# Designing a minibinder for a Mycoplasmatales DNA polymerase beta subunit

A phenylalanine in a loop, flanked by lysine and serine, marks this site on the DNA polymerase beta subunit from unclassified Mycoplasmatales. The binder is a helical protein of 80 residues. All structures and binding outcomes here are computed rather than measured.

Target sequence: MNLQLEEKHWKIVHQILSKYPYKFYAYGSRVKGNASKFSDLDLCYREEVPLSTISQIREEFIESNLPFEVELVNWKHMRPRFRELIKEDLTRLD

Starting binder: FTDEELFNRLLAIGLTNKPAIAALVEMVSAARDKIRAGASEDEQEAAMRELYRSARENFEPEHHFRVRELLREQLDAANQ

Backbone model:
Amino acid sequence: MNLQLEEKHWKIVHQILSKYPYKFYAYGSRVKGNASKFSDLDLCYREEVPLSTISQIREEFIESNLPFEVELVNWKHMRPRFRELIKEDLTRLD
Amino acid sequence: FTDEELFNRLLAIGLTNKPAIAALVEMVSAARDKIRAGASEDEQEAAMRELYRSARENFEPEHHFRVRELLREQLDAANQ
């Protein structure tokens, strides 16, 4: 997995996301290799996920001990040019 | 950059709550001093969580990303 993320932080991310039956993808600095330890973790999803579920996932990240913010964005709501820029960088979290 | 420069950059983002900006600048200064004195990774993470919490609680969502960028730059610079 090509993701700049310390193992202790990955365990928290995985513990939160694995409770949900949806696929999540990373993009941005942590995939490109230019992240710092406090860089945002940029995530997106392509499936139809209920808004209440998205809100719950966001709250779990806020309440966690992660030292960075996790952004969670619906792929379909991204601007088309932005999707073209990141599509080759998408890294599935599993 | 200096505490005064950080304060002014936070104002330039569009933040209006000057007491909250001042408090945030003081928190950054304290965190920076701890990092330069050799703070552990856990201490640095706790400090950043507090900074991000302050930004989230005290400022409007439209500014959160830019505020986080400034905070990150400050602590990253202290680790160099």

Each variant is compared with its parent, the best design so far. Substitutions are always in the binder.

## Glu45 to His, Tyr52 to Leu

Problem: Glu45 to His with Tyr52 to Leu: good idea or bad idea for binding?

Solution: Bad idea; predicted binding drops. In the parent's helix 3, Glu45 pairs with target Lys8 and hydrogen-bonds to His9, while Tyr52 lies against target Pro67, Phe68 and Glu69. The variant cannot be placed reliably, and neither substitution can be blamed alone.

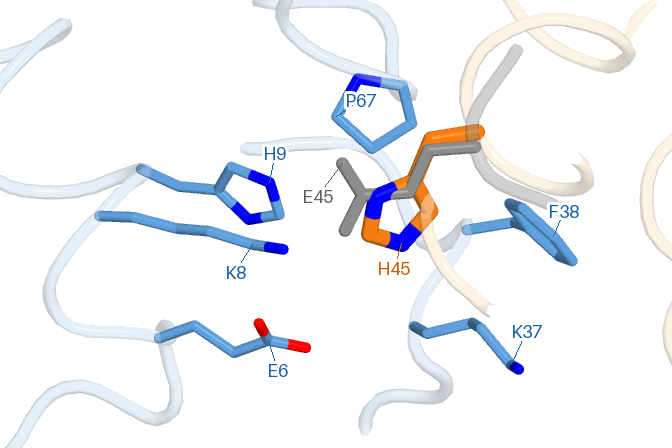
Glu45 to His near target Lys8, His9 and Pro67, with the old side chain gray, the new one orange and target residues blue. Each close-up shows one of several predicted models, with close polar atoms joined by dashes; the discussion ignores those that don't recur across predictions.

## Arg72 to Asn

Problem: Would Arg72 to Asn be expected to raise or lower binding?

Solution: Lower it, most likely. Arg72, in helix 4, rests against target Phe38 and Ser39 and forms a salt bridge with Asp40. Short, neutral asparagine cannot supply that bridge, a plausible cause, although the variant's binding geometry is uncertain.

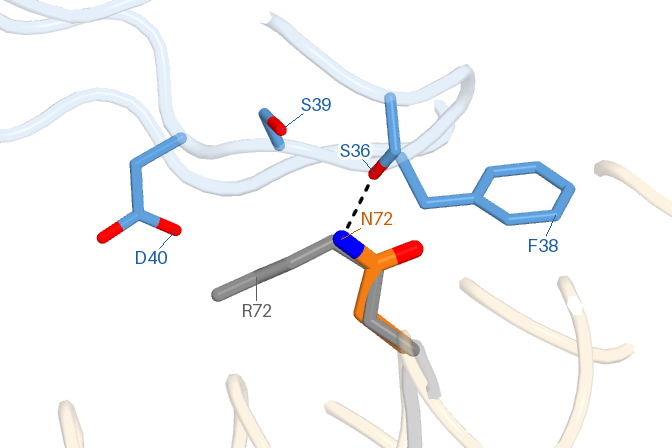
Arg72 to Asn beside target Phe38, Ser39 and Asp40.

## Tyr52 to Gln

Problem: How does Tyr52 to Gln affect the thermodynamic favorability of binding?

Solution: It falls sharply in the prediction. Tyrosine hydrogen-bonds to the backbone of target Phe38 and covers Pro67, Phe68 and Glu69. No dependable arrangement emerges with glutamine, which may be too polar for this partly hydrophobic patch.

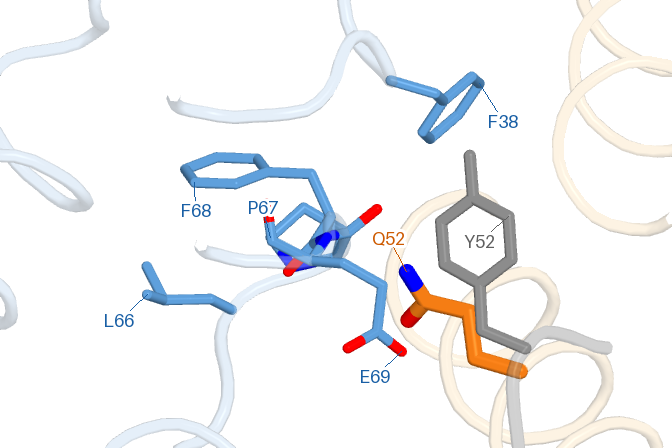
Tyr52 to Gln among target Phe38, Pro67, Phe68 and Glu69.

## Phe1 to Met

Problem: Which direction does affinity move with Phe1 to Met?

Solution: Upward, as computed, so Met1 is carried forward. Neither side chain makes lasting contact with the target from this terminal loop, and the interface does not explain the gain.

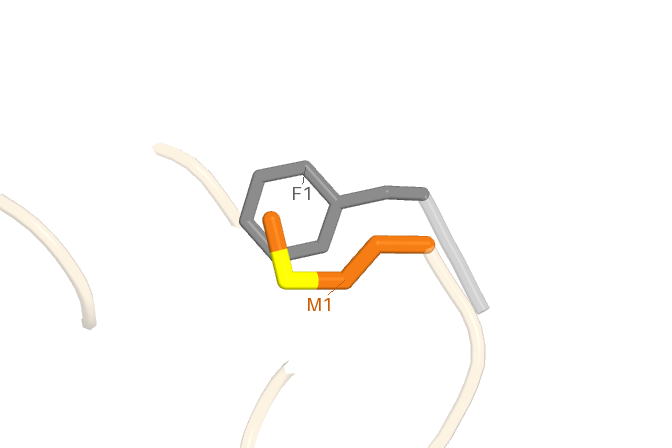
Phe1 to Met, with no target residue near enough to draw.

## Phe65 to Lys, Arg72 to Ser

Problem: What is the likely effect of Phe65 to Lys with Arg72 to Ser?

Solution: A predicted gain in binding, and both are kept. In helix 4, Phe65 only grazes target Asp40, whereas Lys65 forms salt bridges with target Asp40 and Asp42. Ser72 gives up arginine's contacts and hydrogen-bonds to target Ser36. Lysine may take over the job of matching the acidic patch, though the two effects are not separated.

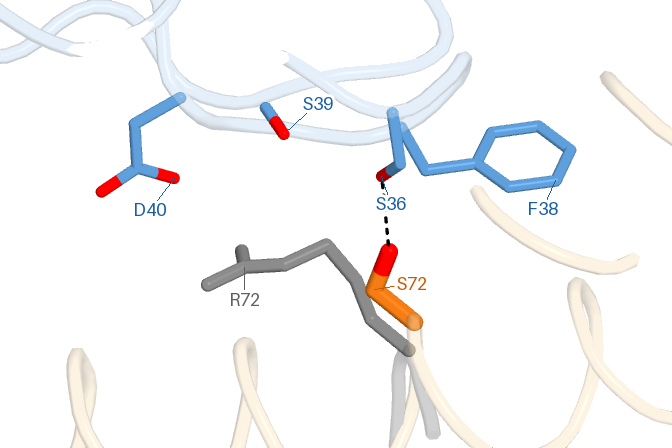
Arg72 to Ser near target Ser36, Phe38 and Asp40.

## Gln44 to Leu

Problem: Would you expect Gln44 to Leu to loosen the binder's hold?

Solution: No, the modelled hold is about the same, and the parent stays. Gln44 in helix 3 skims target Lys37 and Phe38. Leucine settles against Phe38, and binder Glu41 and Glu45 gain salt bridges to Lys37, yet these additions bring no evident benefit.

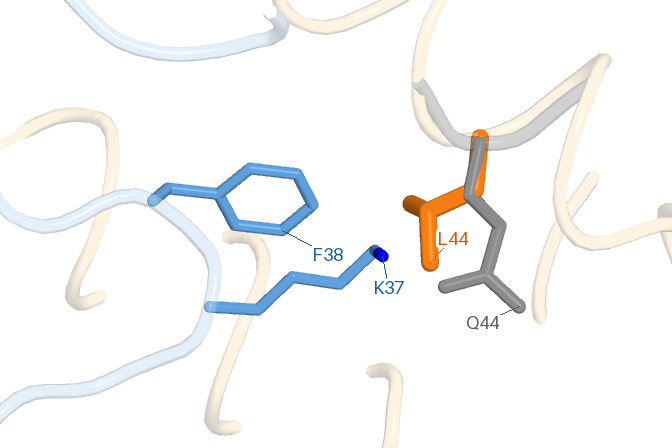
Gln44 to Leu beside target Lys37 and Phe38.

## Leu75 to Tyr, Asp76 to Arg

Problem: Is Leu75 to Tyr with Asp76 to Arg a good idea for binding?

Solution: No, computed binding drops. In helix 4, Tyr75 still meets target Phe38, but Arg76 merely leans on target Ser36 where aspartate makes a hydrogen bond. Binder Ser72 also loses its bond to Ser36, so poorer anchoring of this loop may contribute.

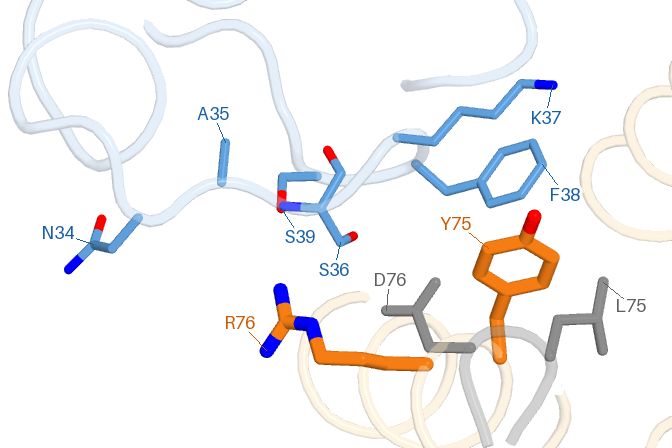
Leu75 to Tyr and Asp76 to Arg near target Ser36, Lys37 and Phe38.

## Arg49 to Gln

Problem: Relative to the parent, should Arg49 to Gln raise or lower binding?

Solution: It is expected to lower it greatly. From helix 3, both residues hydrogen-bond to the backbone of target Asn65, but glutamine loses contact with target Leu66. The bond from binder Ser72 to target Ser36 also disappears. Arginine's reach or charge probably matters beyond its backbone bond.

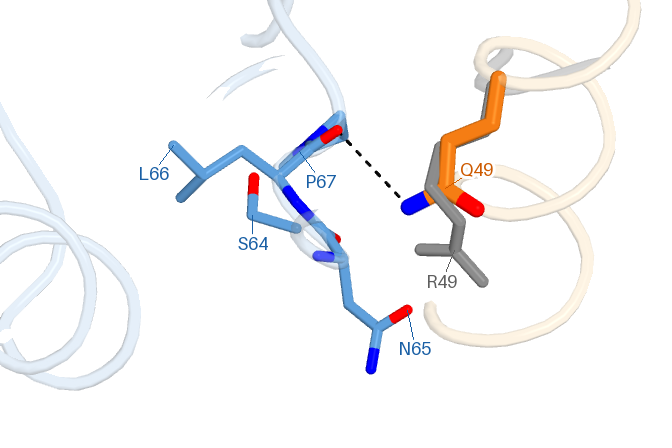
Arg49 to Gln beside target Asn65, Leu66 and Pro67.

## Tyr52 to Arg, Asp76 to His

Problem: How is the favorability of binding affected by Tyr52 to Arg with Asp76 to His?

Solution: It is predicted to go down. Arg52 trades the bond to target Phe38 for backbone bonds to Leu66 and Phe68 and a salt bridge with Glu69. His76 touches target Ser36 without aspartate's hydrogen bond. That loss, or the cost of partly burying a charge, may outweigh the new bonds.

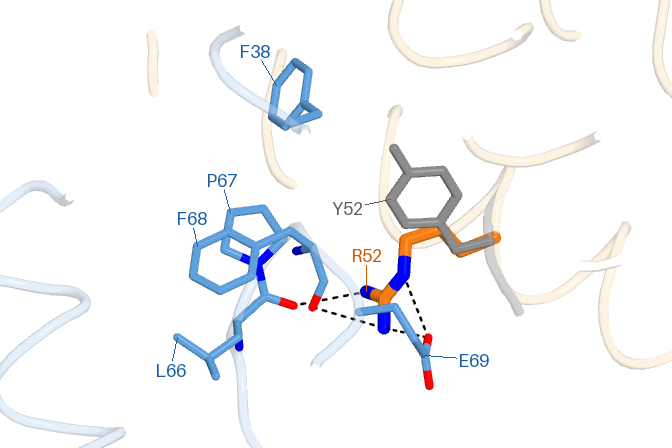
Tyr52 to Arg among target Leu66, Pro67, Phe68 and Glu69.

## Arg56 to Tyr, Leu75 to Val

Problem: Which way does affinity move with Arg56 to Tyr and Leu75 to Val?

Solution: Steeply downward, as modelled. Arg56 in helix 3 touches target Ile62 and pairs with Glu69, while tyrosine finds no stable partner. Val75 still reaches target Phe38, making the lost salt bridge the likelier, though unproven, cause.

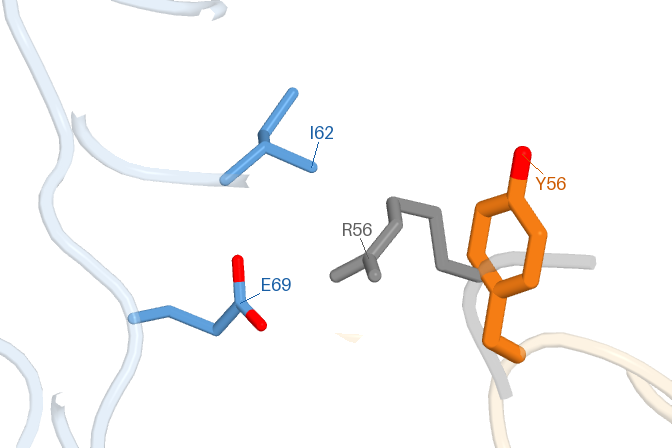
Arg56 to Tyr near target Ile62 and Glu69.

## Arg68 to Glu, Asp76 to Thr

Problem: What is likely to follow from Arg68 to Glu with Asp76 to Thr?

Solution: A large loss in predicted binding. Arg68 in helix 4 bridges target Asp40 and Glu71, and Asp76 bonds to target Ser36. The variant's placement is unclear, but glutamate would presumably be repelled by the acidic patch.

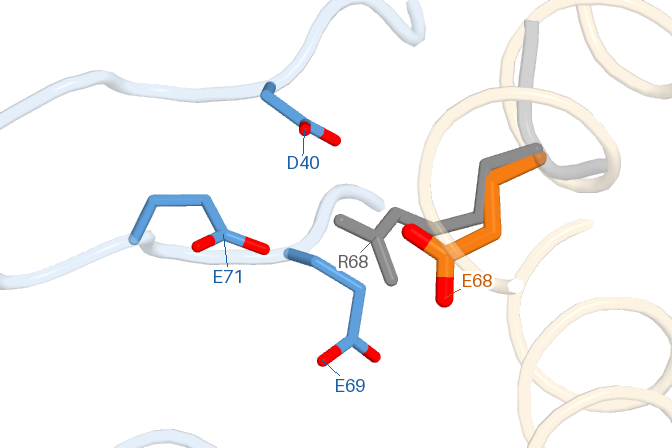
Arg68 to Glu, overlaid on the parent's pose, near target Asp40, Glu69 and Glu71.

## Gln44 to Trp, Arg56 to Asn

Problem: Would Gln44 to Trp with Arg56 to Asn loosen the hold on the target?

Solution: Yes, the computed hold loosens greatly. Trp44 makes fuller contact with target Lys37 and Phe38, but Asn56 leaves target Ile62 and offers Glu69 only a hydrogen bond. Binder Ser72 and Asp76 also lose their bonds to target Ser36. Extra packing apparently fails to compensate.

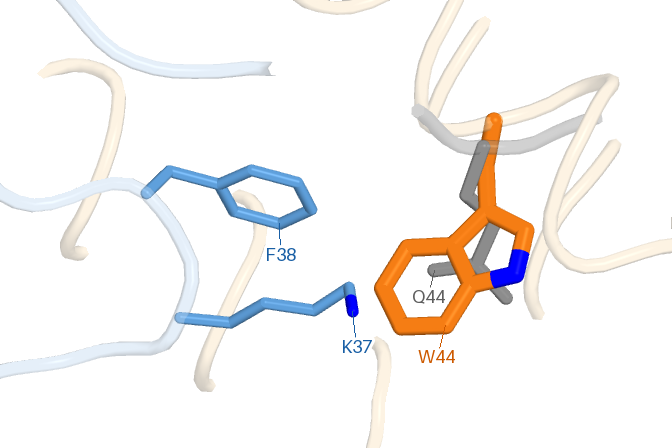
Gln44 to Trp beside target Lys37 and Phe38.

## Met48 to Asn, Ser72 to Arg

Problem: Met48 to Asn with Ser72 to Arg: good idea or bad?

Solution: Bad idea; modelled affinity falls. Asn48 in helix 3 keeps methionine's contact with target Phe38 and adds a backbone bond to Pro67. Arg72 exchanges the bond to target Ser36 for packing against Phe38 and Ser39, without regaining its Asp40 bridge. A polar amide may suit the phenyl ring poorly, but either change could be responsible.

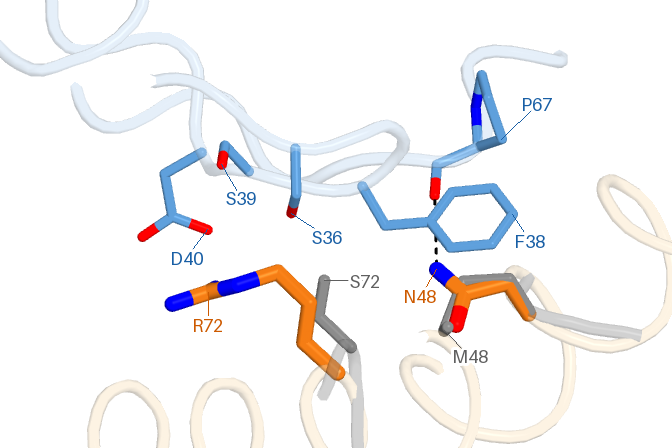
Met48 to Asn and Ser72 to Arg around target Ser36, Phe38, Ser39 and Pro67.

## Met48 to Trp, Arg68 to Asn

Problem: Should Met48 to Trp with Arg68 to Asn raise or lower binding?

Solution: Lower it, by a wide predicted margin. Tryptophan may crowd target Phe38, and asparagine cannot replace the salt bridges to target Asp40 and Glu71. Without a trustworthy structure, both explanations remain tentative.

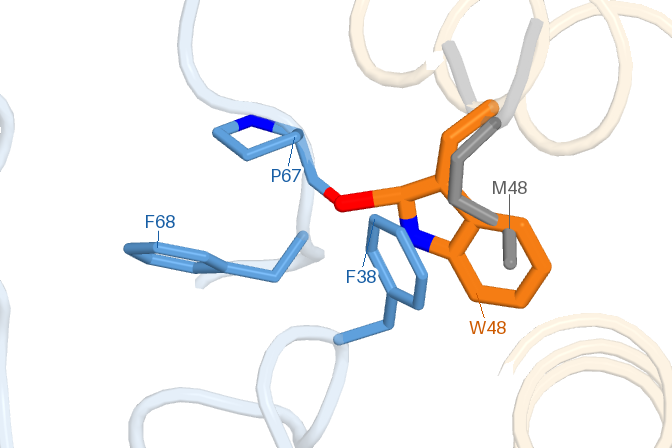
Met48 to Trp near target Phe38, Pro67 and Phe68.

## Glu45 to Asp, Arg56 to Val

Problem: What happens to the favorability of binding with Glu45 to Asp and Arg56 to Val?

Solution: It is computed to drop sharply. The new contacts are uncertain, but aspartate may fall short of target Lys8 and His9, and valine has no charge to pair with target Glu69.

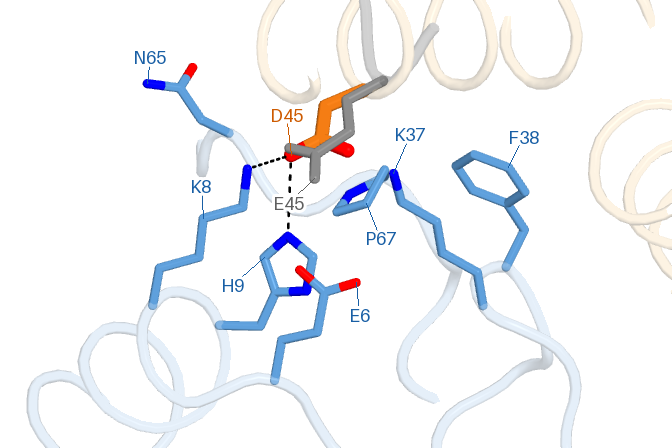
Glu45 to Asp near target Glu6, Lys8 and His9.

## Lys18 to Arg, Tyr52 to Leu

Problem: What is the likely effect of Lys18 to Arg with Tyr52 to Leu?

Solution: A large predicted gain, making this the new parent. Position 18, in helix 2, has no persistent target contact before or after. Leu52 keeps target Phe68 but gives up tyrosine's contacts with Phe38 and Glu69, while binder Glu41 gains a bridge to target Lys37.

A compact hydrophobic residue may suit Phe68, but the contacts do not explain so large a gain, and neither substitution is tested alone. Leucine's earlier poor showing could reflect the accompanying His45 or the different parent.

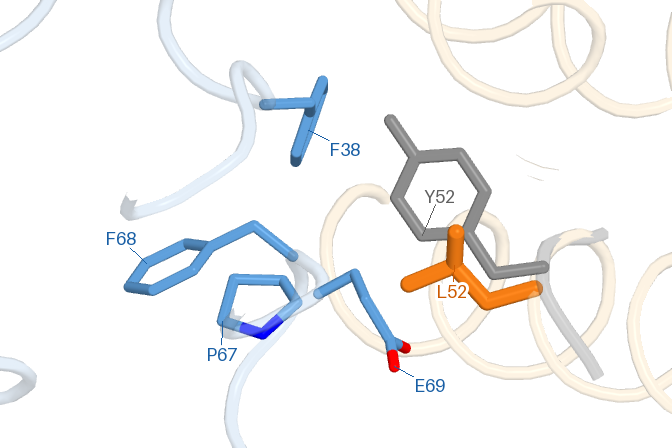
Tyr52 to Leu among target Phe38, Pro67, Phe68 and Glu69.

## Glu45 to Tyr

Problem: Would you expect Glu45 to Tyr to loosen the binder's grip?

Solution: No, the predicted grip is essentially unchanged, and the parent stays. Tyrosine loses the bridge to target Lys8 and the bond to His9. However, it replaces a like-charge approach to target Glu6 with a hydrogen bond and spreads across His9, Lys37, Phe38 and Pro67. Gains and losses plausibly cancel.

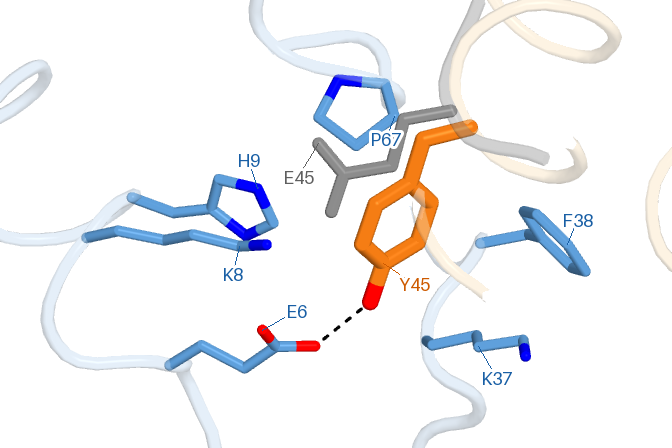
Glu45 to Tyr among target Glu6, Lys8, His9, Lys37, Phe38 and Pro67.

## What this target wants from a binder

The best design carries Phe1 to Met, Lys18 to Arg, Tyr52 to Leu, Phe65 to Lys and Arg72 to Ser. Its interface is confidently modelled, and its predicted binding is far better than that of the starting binder.

Final binder: MTDEELFNRLLAIGLTNRPAIAALVEMVSAARDKIRAGASEDEQEAAMRELLRSARENFEPEHHKRVRELLSEQLDAANQ

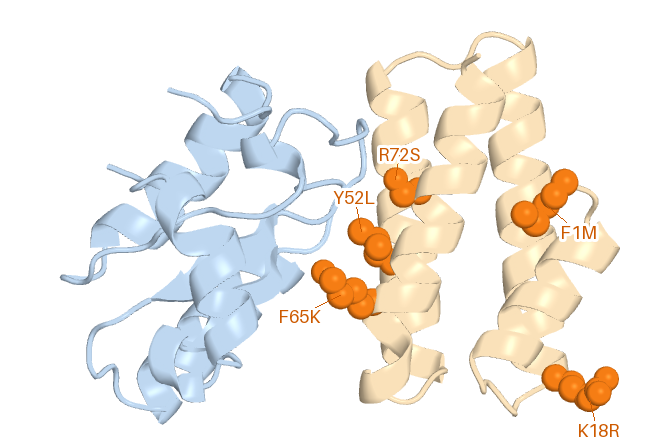
The final complex, with the target pale blue, the binder pale orange and side chains that differ from the start as orange spheres.

The predictions favor an interface carried by binder helices 3 and 4. Long, positive side chains at binder positions 56, 65 and 68 match the target's acidic Asp40, Asp42, Glu69 and Glu71, while binder Arg49 holds the target loop at Asn65 and Leu66. Medium-sized hydrophobic residues, binder Met48, Leu52 and Leu75, cover target Phe38, Pro67 and Phe68. Small hydrogen-bonding residues, binder Ser72 and Asp76, engage target Ser36, although Ser72 is supported only alongside Lys65. Binder position 45 accepts glutamate or tyrosine, and Met1 and Arg18 are retained without a clear interface role.

The predictions most directly disfavor glutamine at binder position 49 or 52, and asparagine at 72 in the starting design. Paired substitutions also argue against replacing Arg56, Arg68, Met48 or Asp76. Added bulk or extra contacts alone are no reason to expect tighter binding.